# An antibody Fv against a helical surface of ketohydroxyglutarate aldolase

The surface that the binder covers on ketohydroxyglutarate aldolase from Mycobacteriales centres on an alanine-rich helix, flanked by a short strand and by the end of another helix with its adjoining loop. Every structure and binding effect described here is computed, and none is measured.

Target sequence: MPDITLTVADDHLANIAAVADAARAAGMRVDQVLDQVGVICGSASDDCASTLRDLDGVDAVEAAATFRLPPPDSRVQ

Starting Fv: VH: QVQLVQSGAEVKKPGASVKVSCKASGYTSDISSIHWVRQAPGQGLEWMGEINIYSGYINYNEKFNTRVTMTRDTSTSTVYMELSSLRSEDTAVYYCVLREFDRRLTLKVYWGQGTTVTVSS VL: DIQLTQSPSFLSASVGDRVTITCSASTSLNQVEWYQQKPGKAPKLLIYTTDTLQSGVPSRFSGSGSGTEFTLTISSLQPEDFATYYCHQDSANTSTFGQGTKLEIK

In silico complex, binder last:
Amino acid sequence: MPDITLTVADDHLANIAAVADAARAAGMRVDQVLDQVGVICGSASDDCASTLRDLDGVDAVEAAATFRLPPPDSRVQ
Amino acid sequence: QVQLVQSGAEVKKPGASVKVSCKASGYTSDISSIHWVRQAPGQGLEWMGEINIYSGYINYNEKFNTRVTMTRDTSTSTVYMELSSLRSEDTAVYYCVLREFDRRLTLKVYWGQGTTVTVSS
Amino acid sequence: DIQLTQSPSFLSASVGDRVTITCSASTSLNQVEWYQQKPGKAPKLLIYTTDTLQSGVPSRFSGSGSGTEFTLTISSLQPEDFATYYCHQDSANTSTFGQGTKLEIK
């Protein structure tokens, strides 16, 4: 599942836990909840990411593909 | 209404496996997941893991990670939990639990009737 | 790895009493849930997101707290409230229940 970042709307920052709980129920693996900056980090399928864009309290869903580490060398891993 | 119906009680010997089914009926939100929770006699609630009905994403409690397998059959709206290498300590009631959110973040939680699994020699 | 410890584990009280149950977390949490369970029955959600009452739950139930300390309060205990209560966290990539608090009639 691609890495994604959710941006939590300002009016839902006090309730970021509910946003994170719903994101997990939608199928996101929630790795980190950064309540001070209003961001939820994790991974989700494209279908799940589409669902997350429609949640109250979610301003943005962005793929982290442009910031991921370079792939490991070869398939010998 | 949403209703979760589980398979019937099981009696197993140590070392065997058990597979419990949970059929969801009624309409479910696409923001929903099935959790498995067990309760040994006279004990508290223990979370075993979760499976997302629509994506199939699975998250196991690491305590059970090597012994538990969760699967789904979307055509029958049924999820399964299989616990292998059974021990007497696995004697418990096993619940499937649906956690469902709407777009406004309102939570509804539905519990199956429970499945009693007895492990005895 | 997140542990929830409820206090007390057992509580004896009379109808009409104000009852408070505490849930202490091993790490800071954004929110908890509270469940009620009667013998032979599946648990029932009372409160989610720390302080939001589930539909159909009487207003004598309330929740509060933040960080590592959360409480469930019953303002005036009724005969139907004698049960076991569990706090629950479900906001990380794990799910954890407290050990439970059995509330008995005095």

Residues are numbered sequentially along each chain, without an antibody numbering scheme. Binder residues are marked heavy or light.

In the starting design, which is the first reference, heavy Ile31, Phe101 and Leu105 together cover target Ala18, Ala22, Ala25 and Ala26. Heavy Glu50 and light Asp90 form salt bridges with target Arg24, while heavy Arg99 pairs with target Asp21. Each step modifies the reference, meaning the best design so far, and is compared with it.

## Light p.Asn30Ser

Light p.Asn30Ser leaves predicted affinity about the same. The asparagine in CDR-L1 rests against target Ala17, whereas serine hydrogen-bonds to that residue's backbone. The two interactions appear to be of similar value, and the reference is retained.

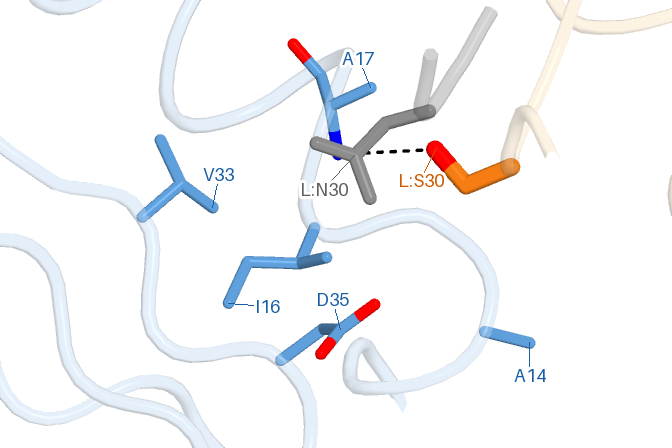
Light p.Asn30Ser near target Ala14, Ile16 and Ala17, with the old side chain gray, the new one orange and target residues blue. These views use one predicted model apiece and draw its polar contacts as dashes; the text counts only contacts that most of the models share.

## Heavy p.Ser33Asp, p.Tyr57Glu and p.Leu105His

With heavy p.Ser33Asp, p.Tyr57Glu and p.Leu105His, computed binding goes down sharply. In the reference, heavy Ser33 grazes target Ala25, heavy Tyr57 lies against target Met1 and Arg29, and heavy Leu105 covers target Ala18, Val19 and Leu55. The variant cannot be placed reliably, so its contacts are unknown. Charged or polar groups may be costly against these largely nonpolar patches, but no single substitution can be blamed. None is kept.

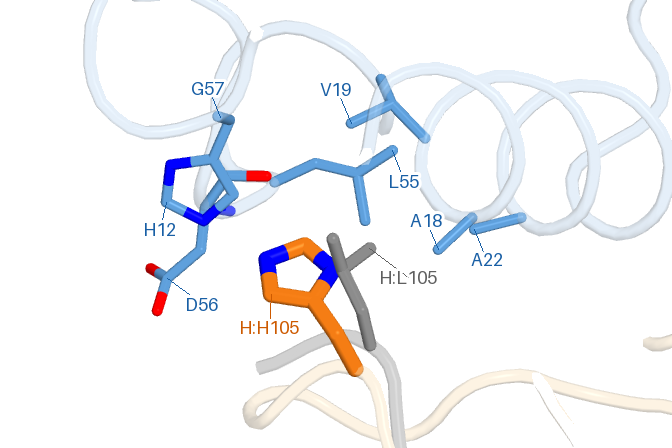
Heavy p.Leu105His, with the variant laid onto the earlier design's pose, near target Ala18, Val19 and Leu55.

## Heavy p.Ser32Leu

The predicted effect of heavy p.Ser32Leu is roughly neutral. This CDR-H1 position bonds to target Ala25 backbone to backbone, which either residue can do, and this probably explains the tolerance. The reference stands.

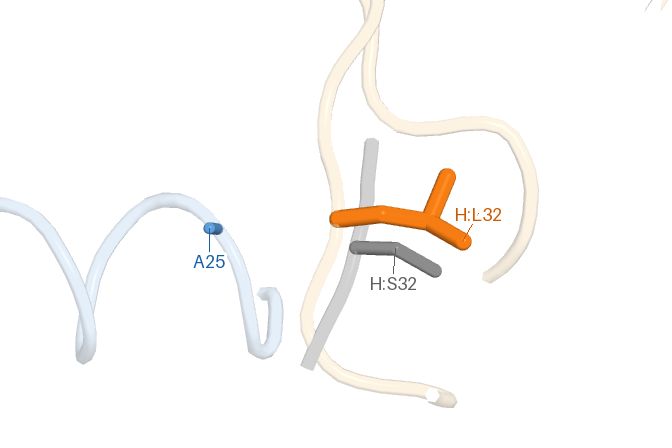
Heavy p.Ser32Leu beside target Ala25.

## Heavy p.Asp30Tyr

Predicted affinity falls with heavy p.Asp30Tyr. The aspartate in CDR-H1 only brushes target Ala26 and Thr51, and tyrosine keeps just the marginal contact with Ala26. Elsewhere the variant gains polar interactions, including a salt bridge from heavy Arg103 to target Asp56, so the contacts do not readily explain the decline. The substitution is dropped.

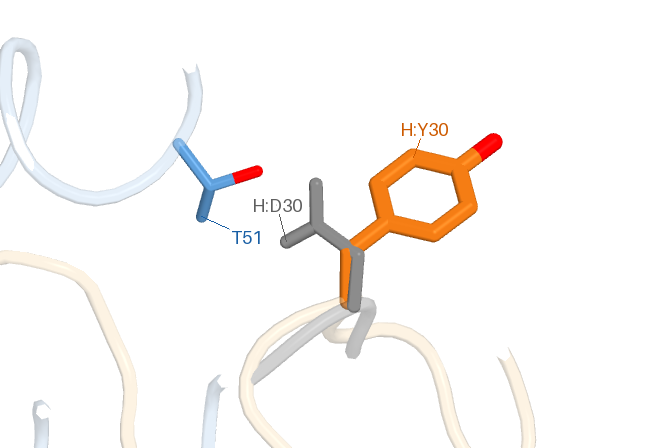
Heavy p.Asp30Tyr beside target Thr51.

## Heavy p.Arg103Tyr

After heavy p.Arg103Tyr, computed binding is essentially unchanged. This CDR-H3 residue gives up its packing against target Asp54 but preserves its main-chain hydrogen bond with target Asp56. The backbone seems to matter more here than the positive charge. Arginine remains in the reference.

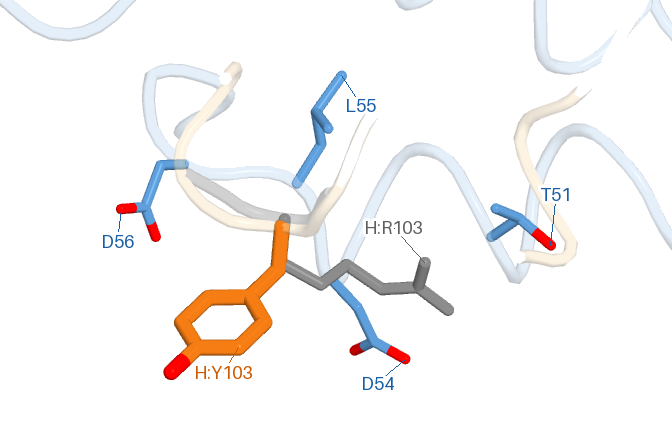
Heavy p.Arg103Tyr near target Asp54, Leu55 and Asp56.

## Light p.Thr49Asn

Light p.Thr49Asn makes little difference to predicted affinity. Threonine in CDR-L2 scarcely reaches target Asn15 and Ala18, while asparagine forms a hydrogen bond with Asn15. Such a peripheral bond may do little more than replace one to water. The substitution is not adopted.

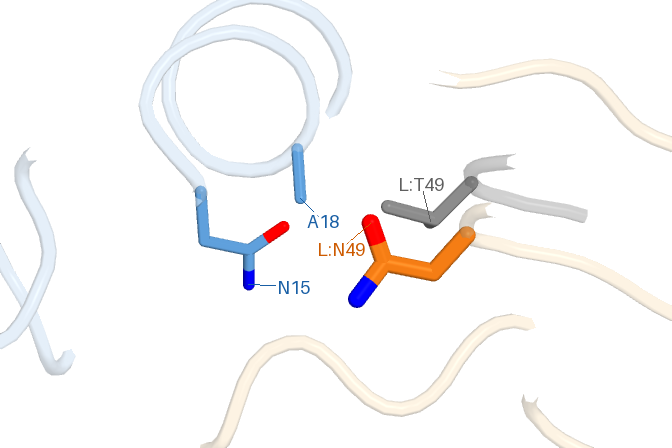
Light p.Thr49Asn near target Asn15 and Ala18.

## Heavy p.Ser33Leu

Predicted affinity rises with heavy p.Ser33Leu. Where serine in CDR-H1 hardly meets target Ala25, leucine packs against it. Alanine offers only a methyl group, and a longer nonpolar partner plausibly buries it better. Meanwhile, target Asp21 exchanges its salt bridge with heavy Arg99 for a hydrogen bond with light Gln31, and light Thr94 loses its backbone bond to target Arg24. This variant becomes the reference.

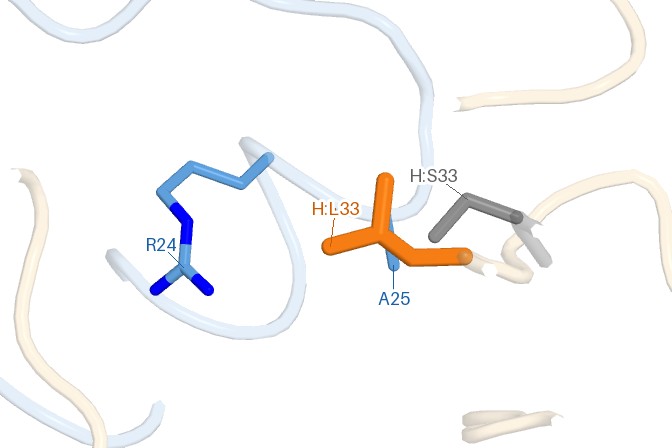
Heavy p.Ser33Leu beside target Arg24 and Ala25.

## Heavy p.Ile31Val and p.Tyr57Arg, light p.Thr49Asp

The variant carrying heavy p.Ile31Val and p.Tyr57Arg with light p.Thr49Asp is expected to be a much weaker binder. Valine still covers target Ala22, Ala25 and Ala26 but, being a carbon shorter, misses Thr51. Heavy Arg57 in CDR-H2 meets target Arg29 as tyrosine does, but brings like charges together. Light residue 49 remains marginal. Lost packing and repulsion could both contribute, and the set is discarded.

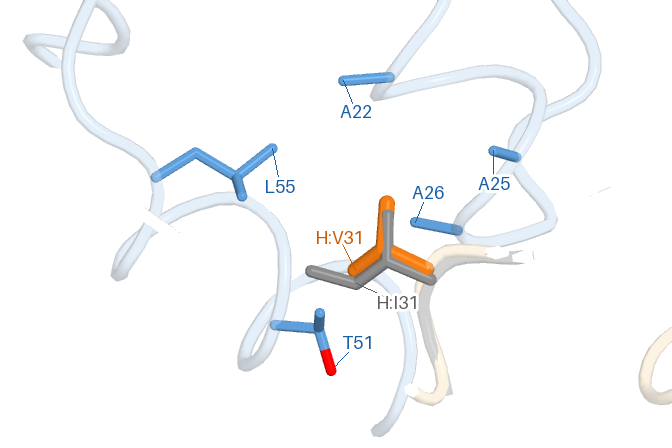
Heavy p.Ile31Val among target Ala22, Ala25, Ala26 and Thr51.

## Heavy p.Leu33Asp and p.Arg99Pro, light p.Ser91Met

Combining heavy p.Leu33Asp and p.Arg99Pro with light p.Ser91Met has a strongly negative predicted effect. In the reference, heavy Leu33 covers target Ala25, heavy Arg99 skims target Asp21 and Ala25, and the backbone of light Ser91 bonds to target Arg24. No dependable binding geometry emerges for the variant. Both steps with aspartate at heavy position 33 end this way, suggesting that its charge suits the alanine poorly, although proline could also distort CDR-H3. The reference is unchanged.

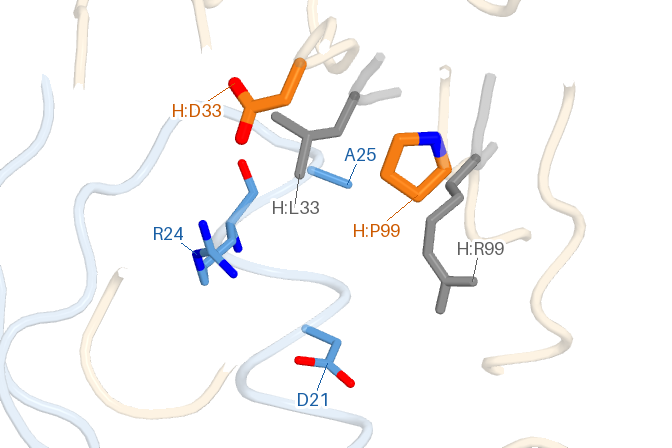
Heavy p.Leu33Asp and p.Arg99Pro near target Asp21, Arg24 and Ala25.

## Heavy p.Ser32Leu and p.Ile58Thr, light p.Ala92Ile

Computed binding goes up when heavy p.Ser32Leu and p.Ile58Thr accompany light p.Ala92Ile. In CDR-L3, alanine packs against target Val30, and isoleucine extends that packing to target Arg24. Heavy residue 32 keeps its backbone bond to target Ala25, and heavy residue 58 has no persistent target contact in either form. The larger light-chain side chain is a plausible contributor, particularly as heavy p.Ser32Leu alone is neutral in the starting design, but this step does not isolate it. All three enter the reference.

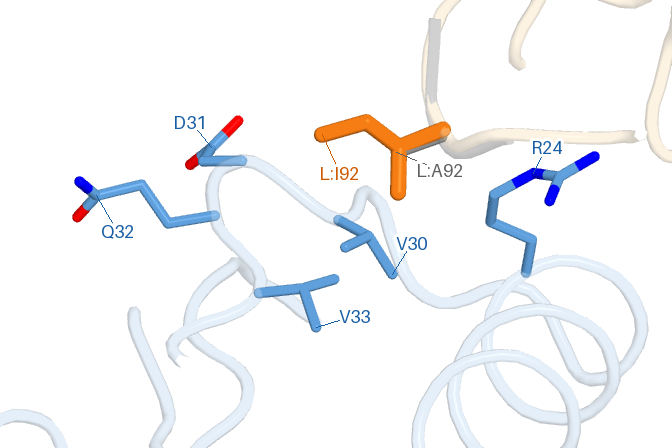
Light p.Ala92Ile near target Arg24 and the strand from Val30 to Val33.

## Heavy p.Ile31Phe and p.Arg103Gln, light p.Asp90Asn

With heavy p.Ile31Phe and p.Arg103Gln plus light p.Asp90Asn, predicted affinity is far lower. Heavy Ile31 spans target Ala25, Ala26 and Thr51, whereas phenylalanine retains only Ala26, perhaps because the ring fits poorly. Light Asn90 replaces a like-charge approach to target Asp21 with a hydrogen bond, but forfeits the salt bridge to target Arg24. Heavy Gln103 maintains contact with target Asp54 and Asp56. The lost packing and ion pair are possible causes, and nothing is carried forward.

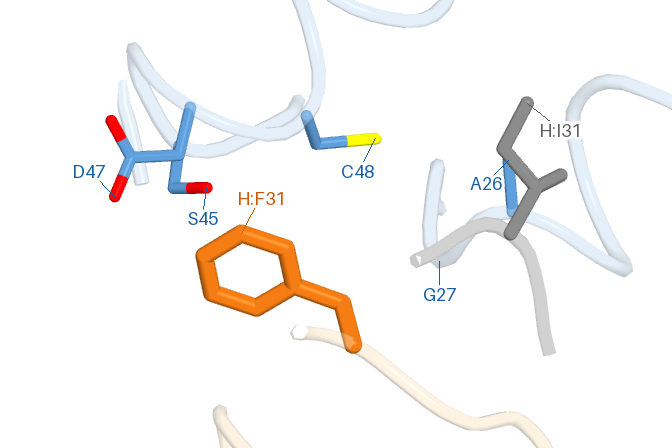
Heavy p.Ile31Phe, with the old binder laid onto the new pose, near target Ala26, Gly27 and Cys48.

## Heavy p.Ile31Gly, p.Ser55Tyr and p.Tyr57Trp

Predicted affinity falls steeply after heavy p.Ile31Gly, p.Ser55Tyr and p.Tyr57Trp. The CDR-H2 footprint widens: heavy Tyr55 reaches beyond target Gly27 to Met1, Ser45 and Cys48, and heavy Trp57 beyond target Arg29 to Arg24, Gly27 and Met28. Glycine, however, surrenders the isoleucine's packing, and heavy Leu32 and Asn52 lose their hydrogen bonds to the backbone of target Ala25. The added contacts apparently cannot offset a loosened hold on the helix. The reference stays.

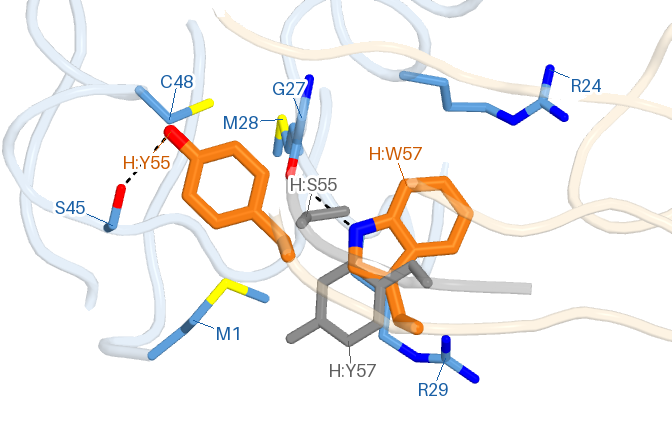
Heavy p.Tyr57Trp and p.Ser55Tyr near target Met1, Gly27, Arg29 and Ser45.

## Heavy p.Arg104Ser, light p.Asp90Gln and p.Ile92Val

Heavy p.Arg104Ser with light p.Asp90Gln and p.Ile92Val leaves computed binding about level. Serine largely relinquishes the arginine's contact with target Asp56. Light Gln90 lies against target Arg24 without the former salt bridge, but also without repelling target Asp21. Light Val92 keeps target Val30, adds Val33, and meets Arg24 through a backbone hydrogen bond in place of packing. Gains and losses may cancel, so the acid at light position 90 seems dispensable in this setting. The set is not retained.

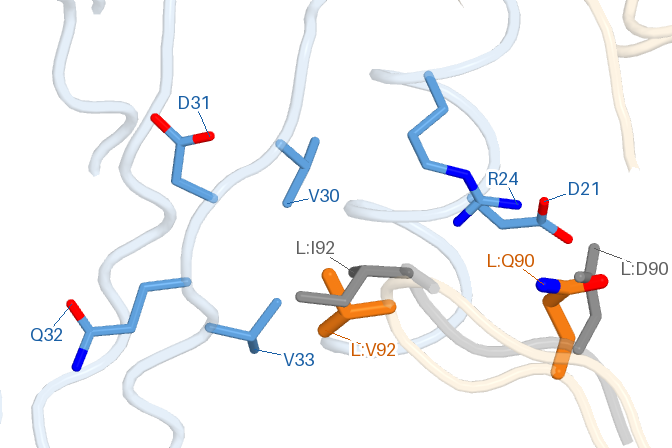
Light p.Ile92Val and p.Asp90Gln near target Asp21, Arg24, Val30 and Val33.

## Heavy p.Ser55Ala, p.Tyr57Phe and p.Phe101Trp

The variant carrying heavy p.Ser55Ala, p.Tyr57Phe and p.Phe101Trp is expected to be a stronger binder. Alanine preserves the serine's contact with target Gly27. Heavy Phe57 spreads over target Arg24, Gly27, Met28 and Arg29, where tyrosine engages only Arg29. In CDR-H3, tryptophan keeps target Asp21 and Ala22, trades Ala25 for Ala18, and hydrogen-bonds to Asp21, which loses its bond to light Gln31. An indole can both cover alanines and donate a hydrogen bond, which may suit this helix, although the individual contributions are unresolved. The variant becomes the reference.

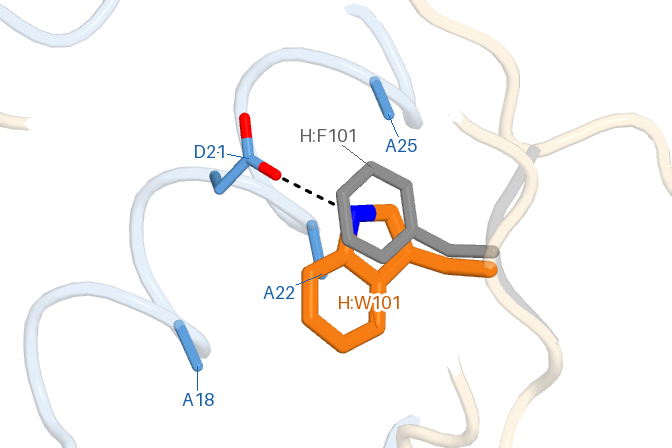
Heavy p.Phe101Trp against target Ala18, Asp21, Ala22 and Ala25.

## Heavy p.Ile31Thr and p.Arg103Lys, light p.Asn30Leu

For heavy p.Ile31Thr and p.Arg103Lys with light p.Asn30Leu, predicted affinity is much lower. The smaller, more polar threonine holds target Ala25 and Ala26 but loses Thr51. Lysine keeps the backbone bond to target Asp56 without the packing against Asp54. Light Leu30 settles on target Ala17, which asparagine only grazes. The recurring loss at target Thr51 casts suspicion on heavy position 31, without excluding the other substitutions. None is adopted.

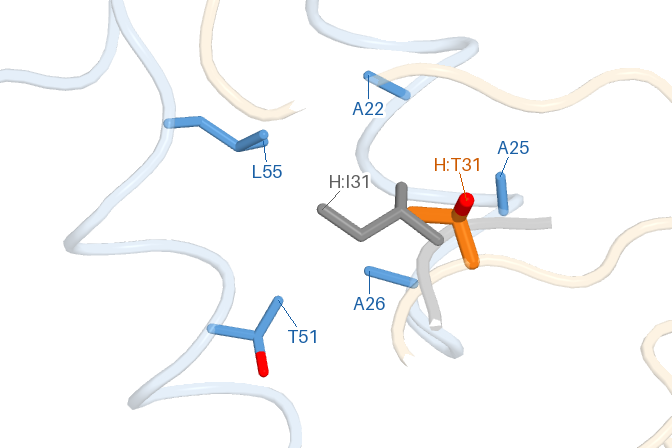
Heavy p.Ile31Thr near target Ala25, Ala26 and Thr51.

## Heavy p.Ala55Gln, light p.Gln31Lys and p.Ser91Trp

The predicted effect of heavy p.Ala55Gln with light p.Gln31Lys and p.Ser91Trp is negative. Heavy Gln55 loosens the alanine's contact with target Gly27. Light Lys31 loses target Asn15 but gains a salt bridge to Asp21, and light Trp91 lies on target Ala17 and Val33, whereas serine merely brushes Arg24. Heavy Asn52 loses its bond to the backbone of target Arg24. The larger side chains may disturb the fit, but these mixed changes give no clear cause. The reference is kept.

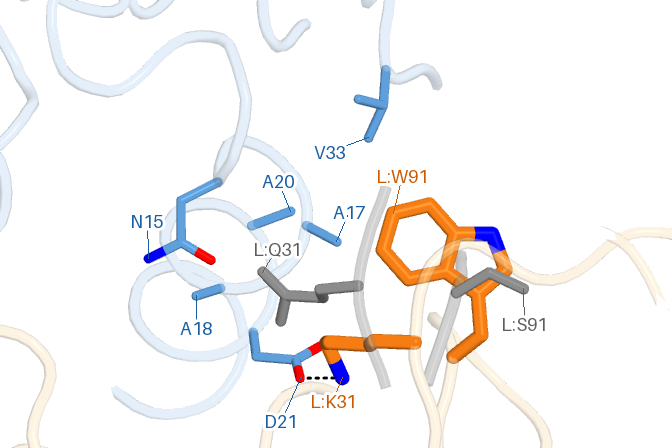
Light p.Gln31Lys and p.Ser91Trp near target Asn15, Ala17, Asp21 and Val33.

## The resulting design

The best design overall carries heavy p.Ser32Leu, p.Ser33Leu, p.Ser55Ala, p.Tyr57Phe, p.Ile58Thr and p.Phe101Trp, together with light p.Ala92Ile. Its predicted affinity is far higher than that of the starting Fv, and its interface is modelled with confidence.

Final Fv: VH: QVQLVQSGAEVKKPGASVKVSCKASGYTSDILLIHWVRQAPGQGLEWMGEINIYAGFTNYNEKFNTRVTMTRDTSTSTVYMELSSLRSEDTAVYYCVLREWDRRLTLKVYWGQGTTVTVSS VL: DIQLTQSPSFLSASVGDRVTITCSASTSLNQVEWYQQKPGKAPKLLIYTTDTLQSGVPSRFSGSGSGTEFTLTISSLQPEDFATYYCHQDSINTSTFGQGTKLEIK

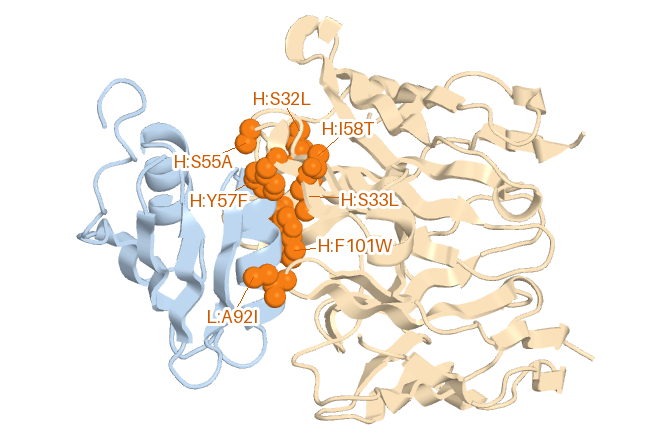
The whole final complex, with the target pale blue, the binder pale orange and side chains that differ from the start as orange spheres.

## What the target asks of a binder

The predictions favor closely fitted nonpolar side chains over the target's helical alanines. Leucine at heavy position 33, against target Ala25, is the only gain traced to a single substitution. Isoleucine is favored at heavy position 31: variants with valine, phenylalanine, glycine or threonine all lose its contact with target Thr51 and have far lower predicted affinity, though each carries other substitutions.

Around this core, the favored combination places heavy Trp101 over target Ala18, Asp21 and Ala22, heavy Phe57 across target Arg24 and Gly27 to Arg29, a small residue at heavy position 55 beside target Gly27, and a branched aliphatic residue at light position 92 along the target strand. Heavy Glu50 and light Asp90 answer the charge of target Arg24, and heavy Arg99 that of target Asp21. Heavy Asn52 bonds to the helix backbone, while heavy positions 32 and 103 bond through their own main chains and tolerate some side-chain change.

The predictions argue against aspartate at heavy position 33 and charged residues at heavy position 57, and cast doubt on heavy Pro99 and His105, all on the evidence of combined substitutions. They favor preserving the fit on the central helix over adding hydrogen bonds or bulk at its edges.